# Mutating a nanobody against the redox protein fmp46

A tryptophan sits in a loop of fmp46, a mitochondrial redox protein from Sordariomycetes fungi. Its broad aromatic ring is part of the site that our nanobody is modelled to cover, along with a strand isoleucine and a helix bearing an aspartate, glutamines and a tyrosine. Every structure described here, and every gain, loss or tie, is a computed estimate rather than a measurement.

Target sequence: MFRFNKGLDIVTVFHKASSPASVRVTNLVKQVSANAQAGATLDQASDHSVQTEPGREPFELNITEDPPTTDQVQTILGYVGSGGIAKVIKGARDEKDALKRFKESKENFLRPLTVDWNKGKAIAGDNESEILKILNAKKSD

Starting nanobody: QVQLQESGGGLVQPGGSLRLSCAASGTVSSLIVAGWYRQAPGKERELVASITSDGRTKYAESVEGRFTISRDNVKNTLYLQMNSLKPEDTAMYYCRDLVRNSWGQGTQVTVSS

The predicted pose of the binder on its target:
Amino acid sequence: MFRFNKGLDIVTVFHKASSPASVRVTNLVKQVSANAQAGATLDQASDHSVQTEPGREPFELNITEDPPTTDQVQTILGYVGSGGIAKVIKGARDEKDALKRFKESKENFLRPLTVDWNKGKAIAGDNESEILKILNAKKSD
Amino acid sequence: QVQLQESGGGLVQPGGSLRLSCAASGTVSSLIVAGWYRQAPGKERELVASITSDGRTKYAESVEGRFTISRDNVKNTLYLQMNSLKPEDTAMYYCRDLVRNSWGQGTQVTVSS
Repeated sequence: MFRFNKGLDIVTVFHKASSPASVRVTNLVKQVSANAQAGATLDQASDHSVQTEPGREPFELNITEDPPTTDQVQTILGYVGSGGIAKVIKGARDEKDALKRFKESKENFLRPLTVDWNKGKAIAGDNESEILKILNAKKSD
Repeated sequence: QVQLQESGGGLVQPGGSLRLSCAASGTVSSLIVAGWYRQAPGKERELVASITSDGRTKYAESVEGRFTISRDNVKNTLYLQMNSLKPEDTAMYYCRDLVRNSWGQGTQVTVSS
């Protein structure tokens, strides 16, 4: 009997298909996911005594155009911290204002936004190096 | 998939205490971002408390200082310690995985003299 069935980390990209920036972010995170899967397969097939460069663990990738729930927004705001709030919710001054604006219109939620729910990290926008940083990943050549 | 089952509800006098438990099970039993919600008759379901996988907590203003959320990652169990209970706390209490949008069946808490 398996007492501890550890699930994969979940990474969500809140996507807007009409946004070229969002398409670029989605493709980047898909690449990170694919590289993590390839690394896990090699590790399972290889001798564990052989040193390999550590990579990002595999994760479940959720790409969605659905708006987050209000409670998910609140969690994301906590992850980005005070300096990131306005990048998550258009025009927001602080977390309370951000939640109010989101409840008034879900269109105030800005995309793209990448969140690793398990590691407690989120980043708004399309900065590749910051996205790779929160995903604890390196870009493959 | 995660399955959630609440327990620990019941009838209690004002000022009393209860401890709710939520056991997570299934093919994936790890909680990610988990929370307790409540729904009083005729009202919408509202967040009471939430906890992230690294232990950061958030509380509704109406319960702050009286309720404590916690988790046991070995047992995959979420807890809600409810102290100084008031009649206004009477509700069905639900456990939820906020990331997977999974809900438990609920446990009734009734605060009445």

Residues are numbered sequentially along each chain, not by an antibody scheme. Each step makes one mutation in the template, meaning the best design so far. Mutated residues always belong to the binder, whose three binding loops are CDR1, CDR2 and CDR3.

## Step 1: T27->N

T27, in CDR1, only grazes the target's N5. Is the T27->N variant a stronger binder than the template? No, it is predicted to be equivalent, so the template stays. The asparagine finds no lasting contact, and the threonine probably had little to lose.

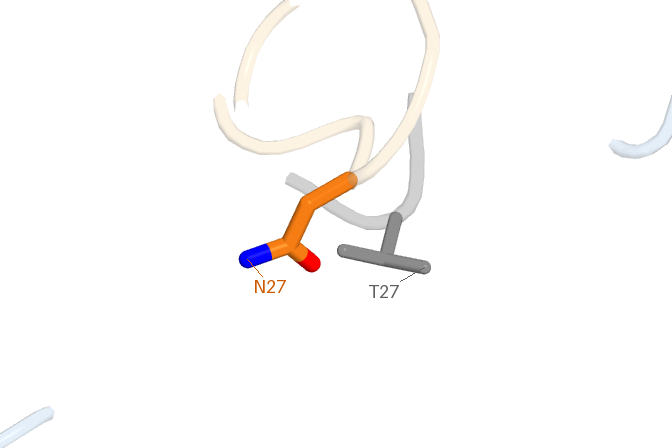
T27->N, with the old binder laid onto the new pose, the old side chain gray and the new one orange; target residues, blue in close-ups, are too distant to be drawn here. Dashes in these pictures mark polar contacts in a single prediction; the text follows the consensus of the predictions, so the two can differ.

## Step 2: V28->I

Next along CDR1, V28 brushes the target's N5 and G7. Does V28->I strengthen, weaken or preserve binding? It preserves it, by this estimate, and is not kept. Although larger, the isoleucine makes no stable contact with the target.

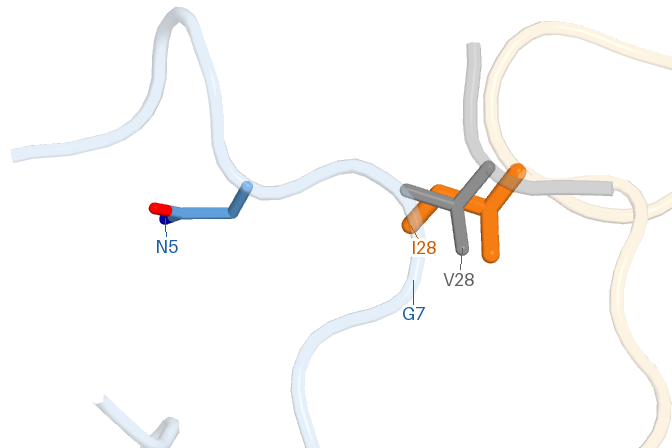
V28->I, with the target's N5 and G7.

## Step 3: N101->T

N101, in CDR3, has no consistent partner on the target. Does N101->T enhance binding? No, predicted binding is essentially unaltered, and N101 remains. The threonine just reaches the target's Q72, apparently too lightly to matter.

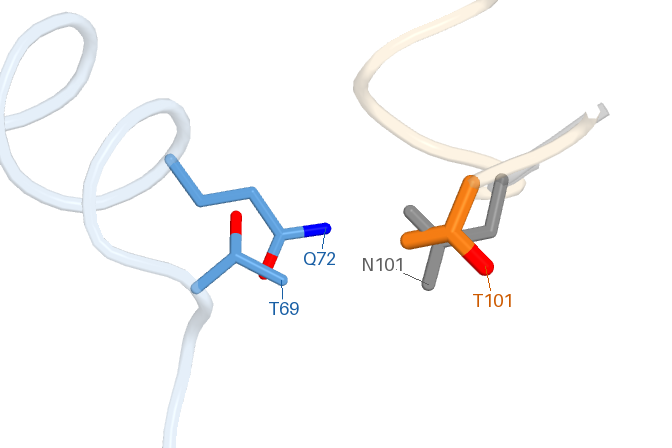
N101->T, with the target's T69 and Q72.

## Step 4: S30->G

S30, in CDR1, skims the target's N5, K6 and G7. Will S30->G let the binder engage more strongly? No, about as strongly in the model, so the template is unchanged. The glycine has no regular contact, while the binder's neighbouring S29 gains a hydrogen bond to the backbone of the target's L8. This stretch seems able to trade one light contact for another.

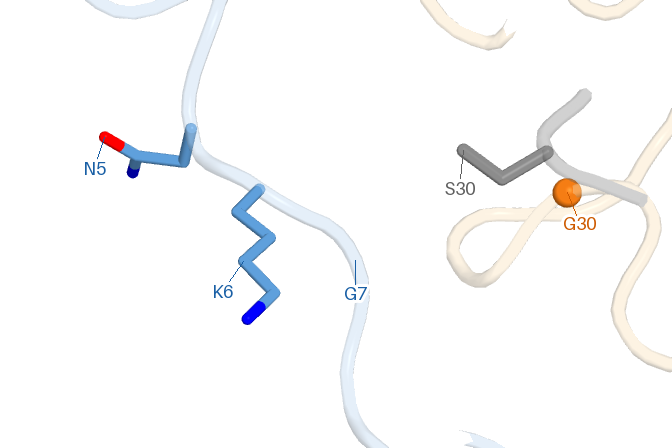
S30->G, with the target's N5, K6 and G7.

## Step 5: T52->I

T52, in CDR2, rests against Y79 on the target's helix. Should T52->I be avoided? Yes, predicted binding drops sharply, and T52 stays.

The isoleucine makes only glancing contact with the target's T75 and Y79, and the binder's I32 loses its packing against the target's I10 and W117. A new hydrogen bond from binder S53 to target Y79 and a salt bridge from binder R100 to target E60 do not compensate. Isoleucine may look suited to an aromatic neighbour, but its extra bulk probably disturbs how the loops are seated.

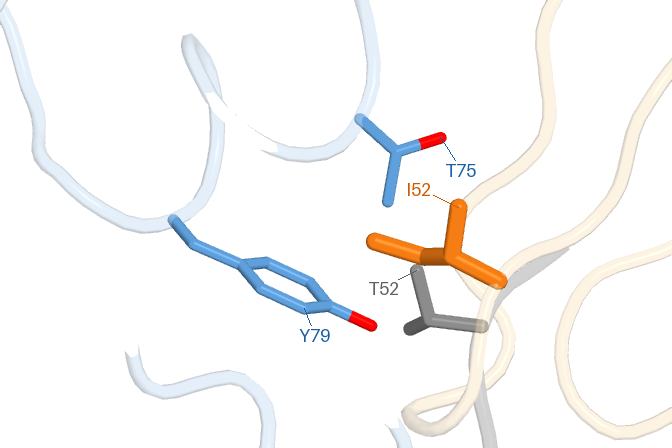
T52->I, with the target's T75 and Y79.

## Step 6: S53->G

S53, in CDR2, lies against the target's N118 and hydrogen-bonds to its backbone. Is it fair to say that the S53->G variant outperforms the template? Yes, it is predicted to bind better, and it becomes the new template.

The glycine backbone hydrogen-bonds to the target's Y79. Elsewhere, the binder's V33 now packs against the target's W117, and the binder's D54 against the target's G120. With no side chain and more backbone freedom, glycine likely lets CDR2 settle closer, which seems worth more than the serine's hydrogen bond.

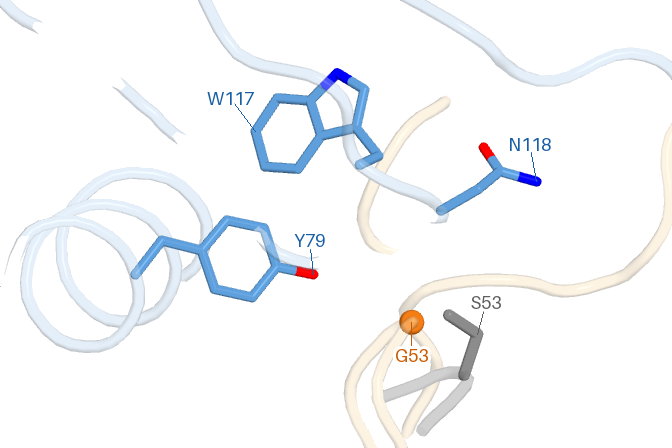
S53->G, with the target's Y79, W117 and N118.

## Step 7: L98->I

In this template, L98 of CDR3 leans on the target's D71 and makes a backbone hydrogen bond to the target's Q72. Is the L98->I variant a stronger binder? Yes, it is predicted to be stronger, and the template now carries both G53 and I98.

The isoleucine retains both contacts and also packs against Q72. The two side chains are the same size, but isoleucine branches nearer the backbone, a shape that may fit this part of the helix more snugly.

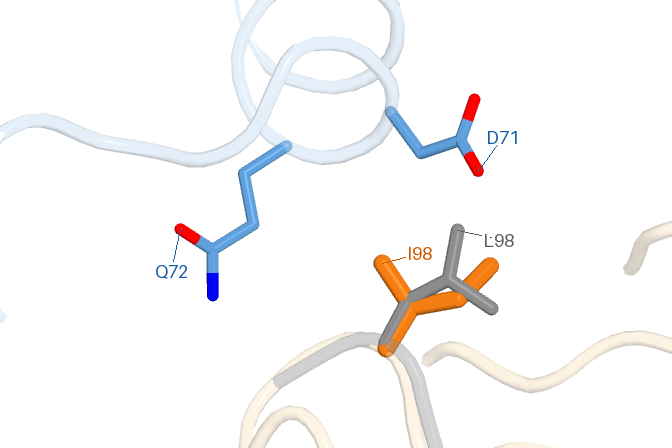
L98->I, with the target's D71 and Q72.

## Step 8: K58->S

K58, in CDR2, lies along the target's Q74 and forms a salt bridge with its E95. What is your estimate: does K58->S strengthen, weaken or preserve binding? It preserves it, by this calculation, and the template keeps K58. The serine gives up both contacts without replacing them. Salt bridges exposed to water often contribute little, which may be the case here.

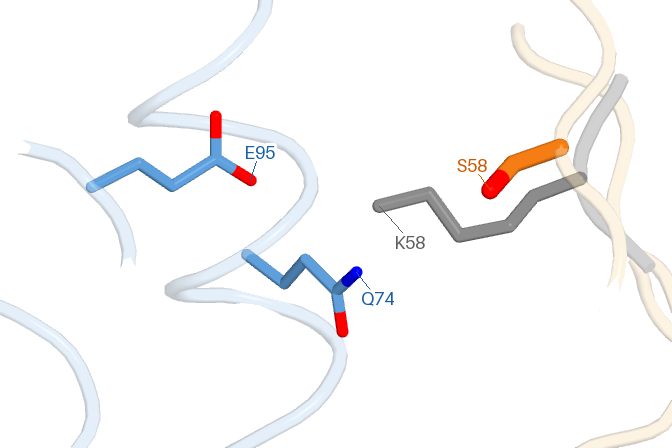
K58->S, with the target's Q74 and E95.

## Step 9: G53->D

G53, in CDR2, hydrogen-bonds through its backbone to the target's Y79. Does G53->D enhance binding? No, it greatly reduces predicted binding and is discarded.

The aspartate scarcely reaches the target's N118. The bond to Y79 disappears, as does the packing of binder V33 on target W117 and of binder D54 on target G120. A side chain probably pushes the loop back out, and a charge with no partner may add to the cost.

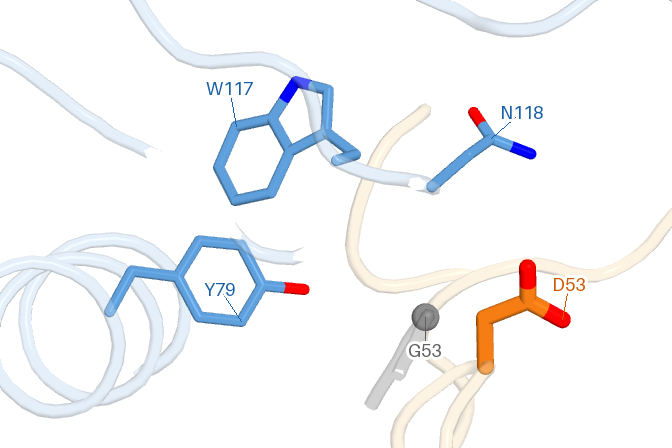
G53->D, with the target's Y79, W117 and N118.

## Step 10: V33->S

V33, in CDR1, nestles against the target's T75 and W117. Will V33->S let the binder engage more strongly? No, less strongly according to the prediction, so V33 stays.

The serine only brushes the target's T75, Y79 and W117, and a new hydrogen bond from binder K58 to target Q74 does not make up the difference. A small polar side chain presumably cannot cover the tryptophan as valine's methyl groups do.

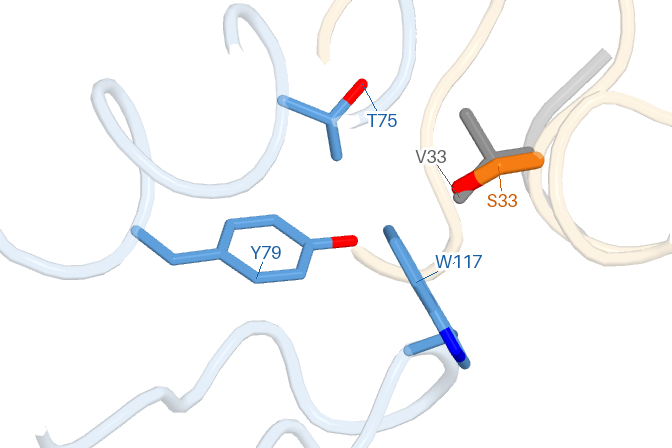
V33->S, with the target's T75, Y79 and W117.

## Step 11: R56->K

R56, in CDR2, hydrogen-bonds to the backbone of the target's G78 and packs against the adjacent Y79. Should R56->K be avoided? Not necessarily; it is computed to be neutral, though the template retains R56. The lysine is left with only a faint touch on G78. Either the arginine's contacts add little or the shared positive charge is enough, and this step cannot tell which.

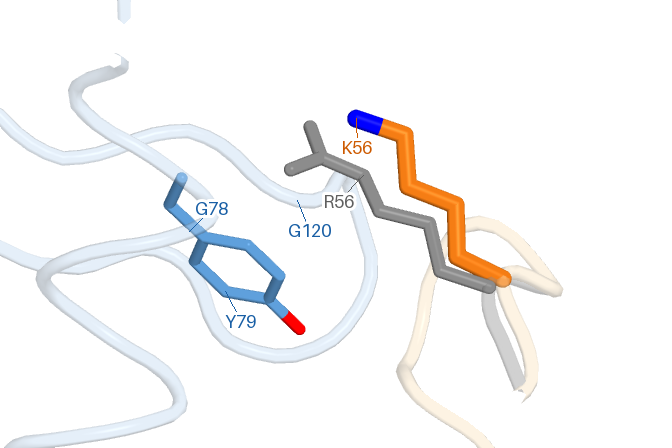
R56->K, with the target's G78, Y79 and G120.

## Step 12: N101->H

In the current template, N101 of CDR3 rests on the target's T69. Can we say that the N101->H variant outperforms the template? No, its predicted binding is on par, and it is not adopted. The histidine keeps the T69 contact and adds a hydrogen bond to the target's Q72. That bond may simply replace one with water, for little net gain.

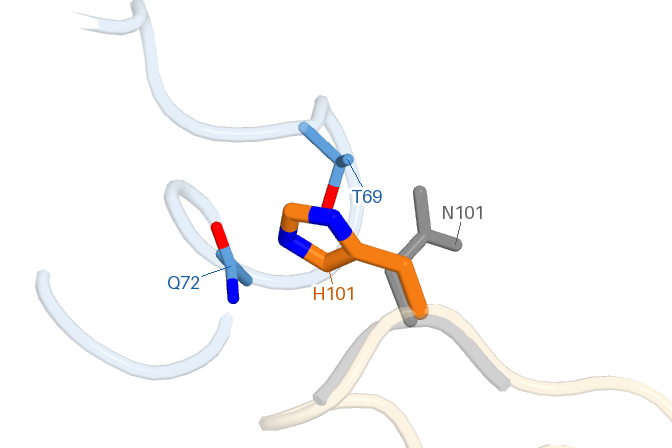
N101->H, with the target's T69 and Q72.

## Step 13: G53->L

We return to G53 in CDR2, with its backbone hydrogen bond to the target's Y79. Is the G53->L variant a stronger binder than the template? No, it is modelled as weaker, and glycine stays.

The leucine packs against the target's N118, but the Y79 bond goes, and the binder's V33 and D54 again lose their hold on the target's W117 and G120. Polar serine, charged aspartate and hydrophobic leucine all trail glycine, which suggests that room or backbone flexibility is the main requirement here.

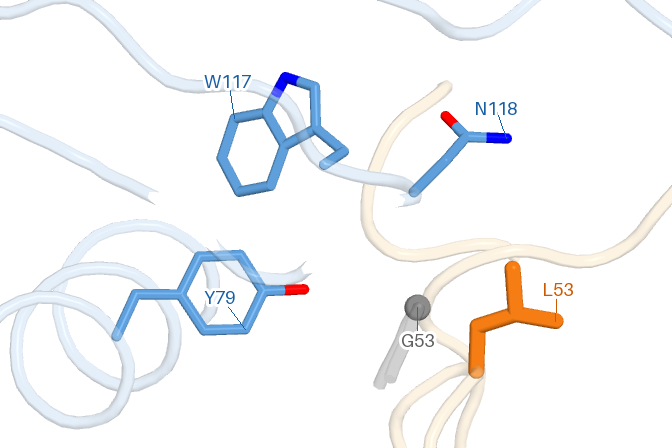
G53->L, with the target's Y79, W117 and N118.

## Step 14: V99->A

V99, in CDR3, packs against the target's I10 and W117 and makes a backbone hydrogen bond to its Q72. Would you expect V99->A to strengthen, weaken or preserve binding? It weakens it, by this estimate, and is dropped.

The alanine keeps the Q72 and W117 contacts but no longer reaches I10. The binder's I32 also comes away from I10 and W117, and its D54 from the target's G120. In exchange, binder R100 packs against I10 and binder K58 hydrogen-bonds to target Q74. Valine appears to complete a hydrophobic cluster that alanine is too small to support.

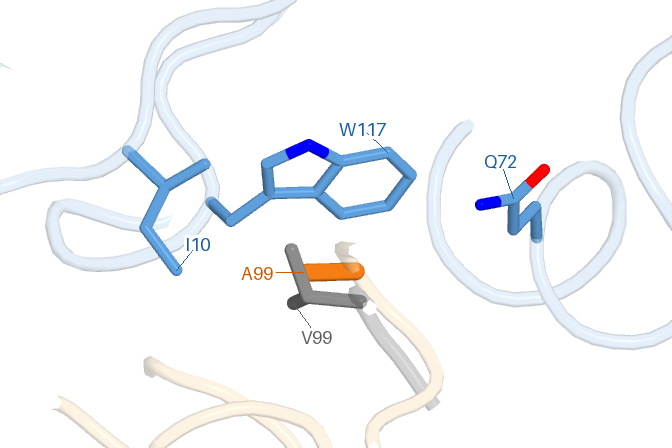
V99->A, with the target's I10, Q72 and W117.

## Step 15: R96->G

R96, in CDR3, forms a salt bridge with the target's D71. Does R96->G enhance binding? No, predicted binding is reduced, so R96 remains.

The glycine has no lasting contact, and the binder shifts on the target. In CDR2, G53 loses its hydrogen bond to target Y79, D54 its packing on target G120, and R56 its bond to the backbone of target G78. The binder's S30 gains a bond to the backbone of target G7. Unlike the K58 salt bridge, this one seems to help position the whole binder, though glycine's flexibility could also contribute to the shift.

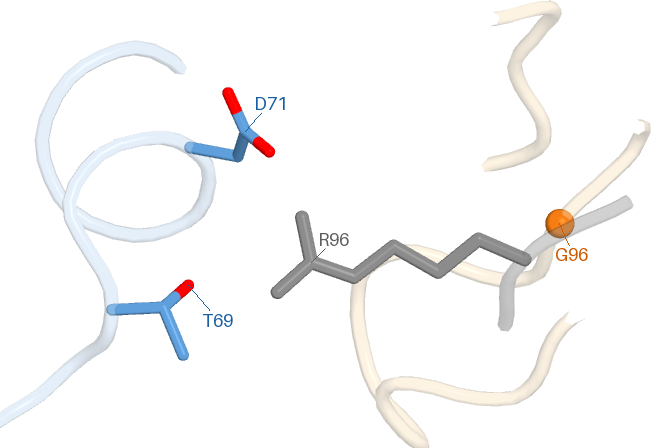
R96->G, with the target's T69 and D71.

## Step 16: V99->N

V99 of CDR3 sits against the target's I10 and W117, its backbone bonded to the target's Q72. Will V99->N let the binder engage more strongly? No, far less strongly in the model, and valine is retained.

The asparagine maintains the Q72 bond and the W117 contact, but neither it nor the binder's I32 packs against I10. The contacts alone do not explain why it fares worse than alanine. A likely cause is the cost of taking a polar amide out of water and placing it on a hydrophobic patch.

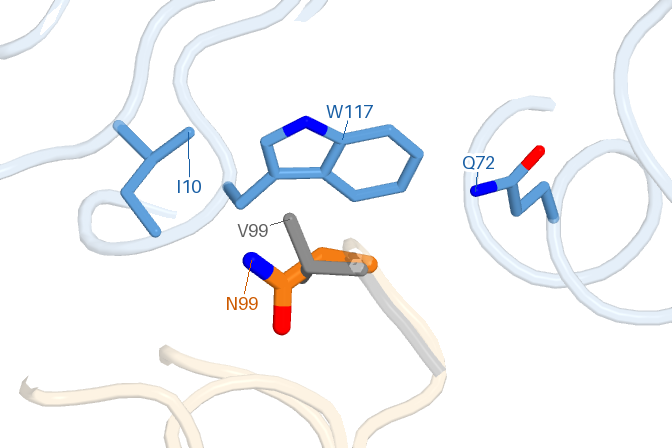
V99->N, with the target's I10, Q72 and W117.

## Step 17: I32->L

I32, in CDR1, presses against the target's I10, W117 and N118. Should I32->L be avoided? Not necessarily; the prediction is neutral, and the template keeps I32. The leucine holds the same partners and also reaches the target's D9. Either shape seems able to cover this patch.

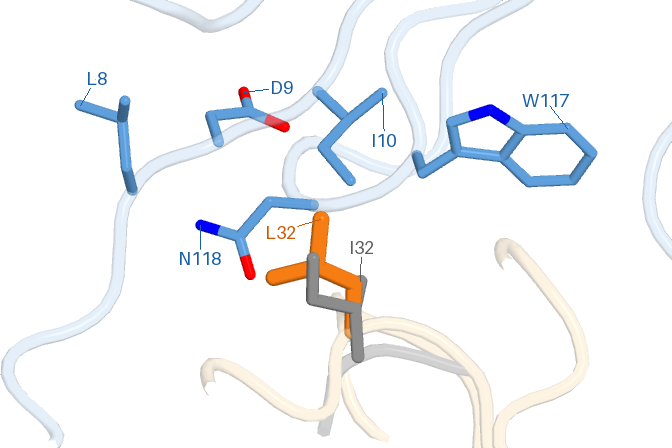
I32->L, with the target's L8, D9, I10, W117 and N118.

## Step 18: T27->V

In this template, T27 of CDR1 has no stable contact with the target. Is it true that the T27->V variant outperforms the template? No, computed binding is on par, and T27 stays. Valine finds no partner either, so this position probably lies outside the working interface.

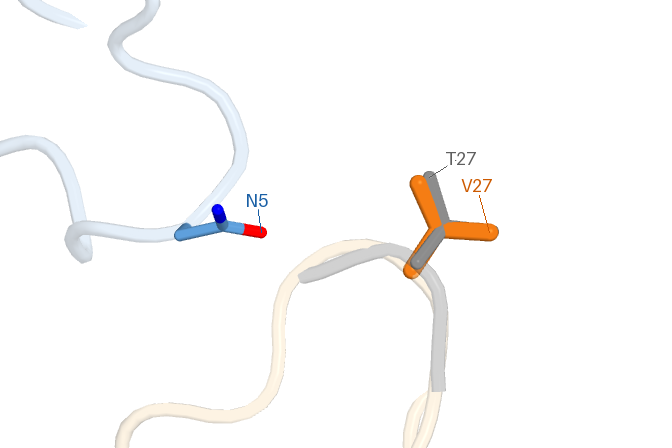
T27->V, with the target's N5.

## What this target wants from a binder

The best design carries S53->G and L98->I. It is predicted to bind far better than the starting nanobody, and its interface is modelled with confidence.

Final sequence: QVQLQESGGGLVQPGGSLRLSCAASGTVSSLIVAGWYRQAPGKERELVASITGDGRTKYAESVEGRFTISRDNVKNTLYLQMNSLKPEDTAMYYCRDIVRNSWGQGTQVTVSS

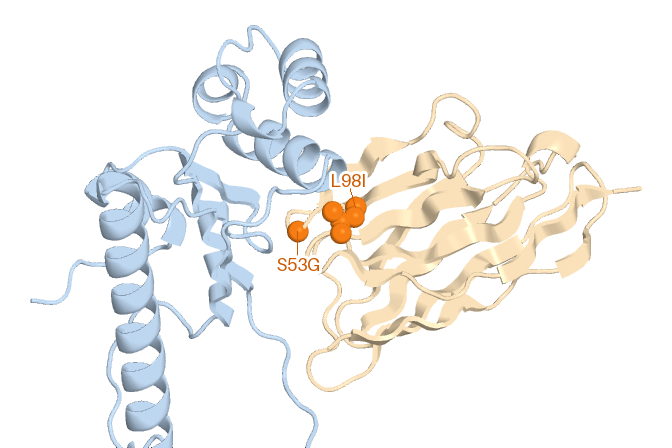
The whole final complex, with the target pale blue, the binder pale orange and the side chains that differ from the start shown as orange spheres.

The predictions favor medium-sized hydrophobic side chains over the target's I10, T75 and W117. On the binder, that means isoleucine or leucine at 32 and valine at 33 and 99. Against the target's D71 and Q72, they favor arginine at 96 for the salt bridge and isoleucine over leucine at 98. The binder's framework Y37 also hydrogen-bonds to D71, though no step tests it. Beside the target's Y79, they favor a compact CDR2, with threonine at 52 and glycine at 53.

Binder positions 27, 28, 30, 56, 58 and 101 tolerate the mutations tried, even where a hydrogen bond or salt bridge comes or goes. The changes to avoid, according to the predictions, are extra bulk at 52, a side chain at 53, smaller or polar replacements for the valines at 33 and 99, and removal of the arginine at 96.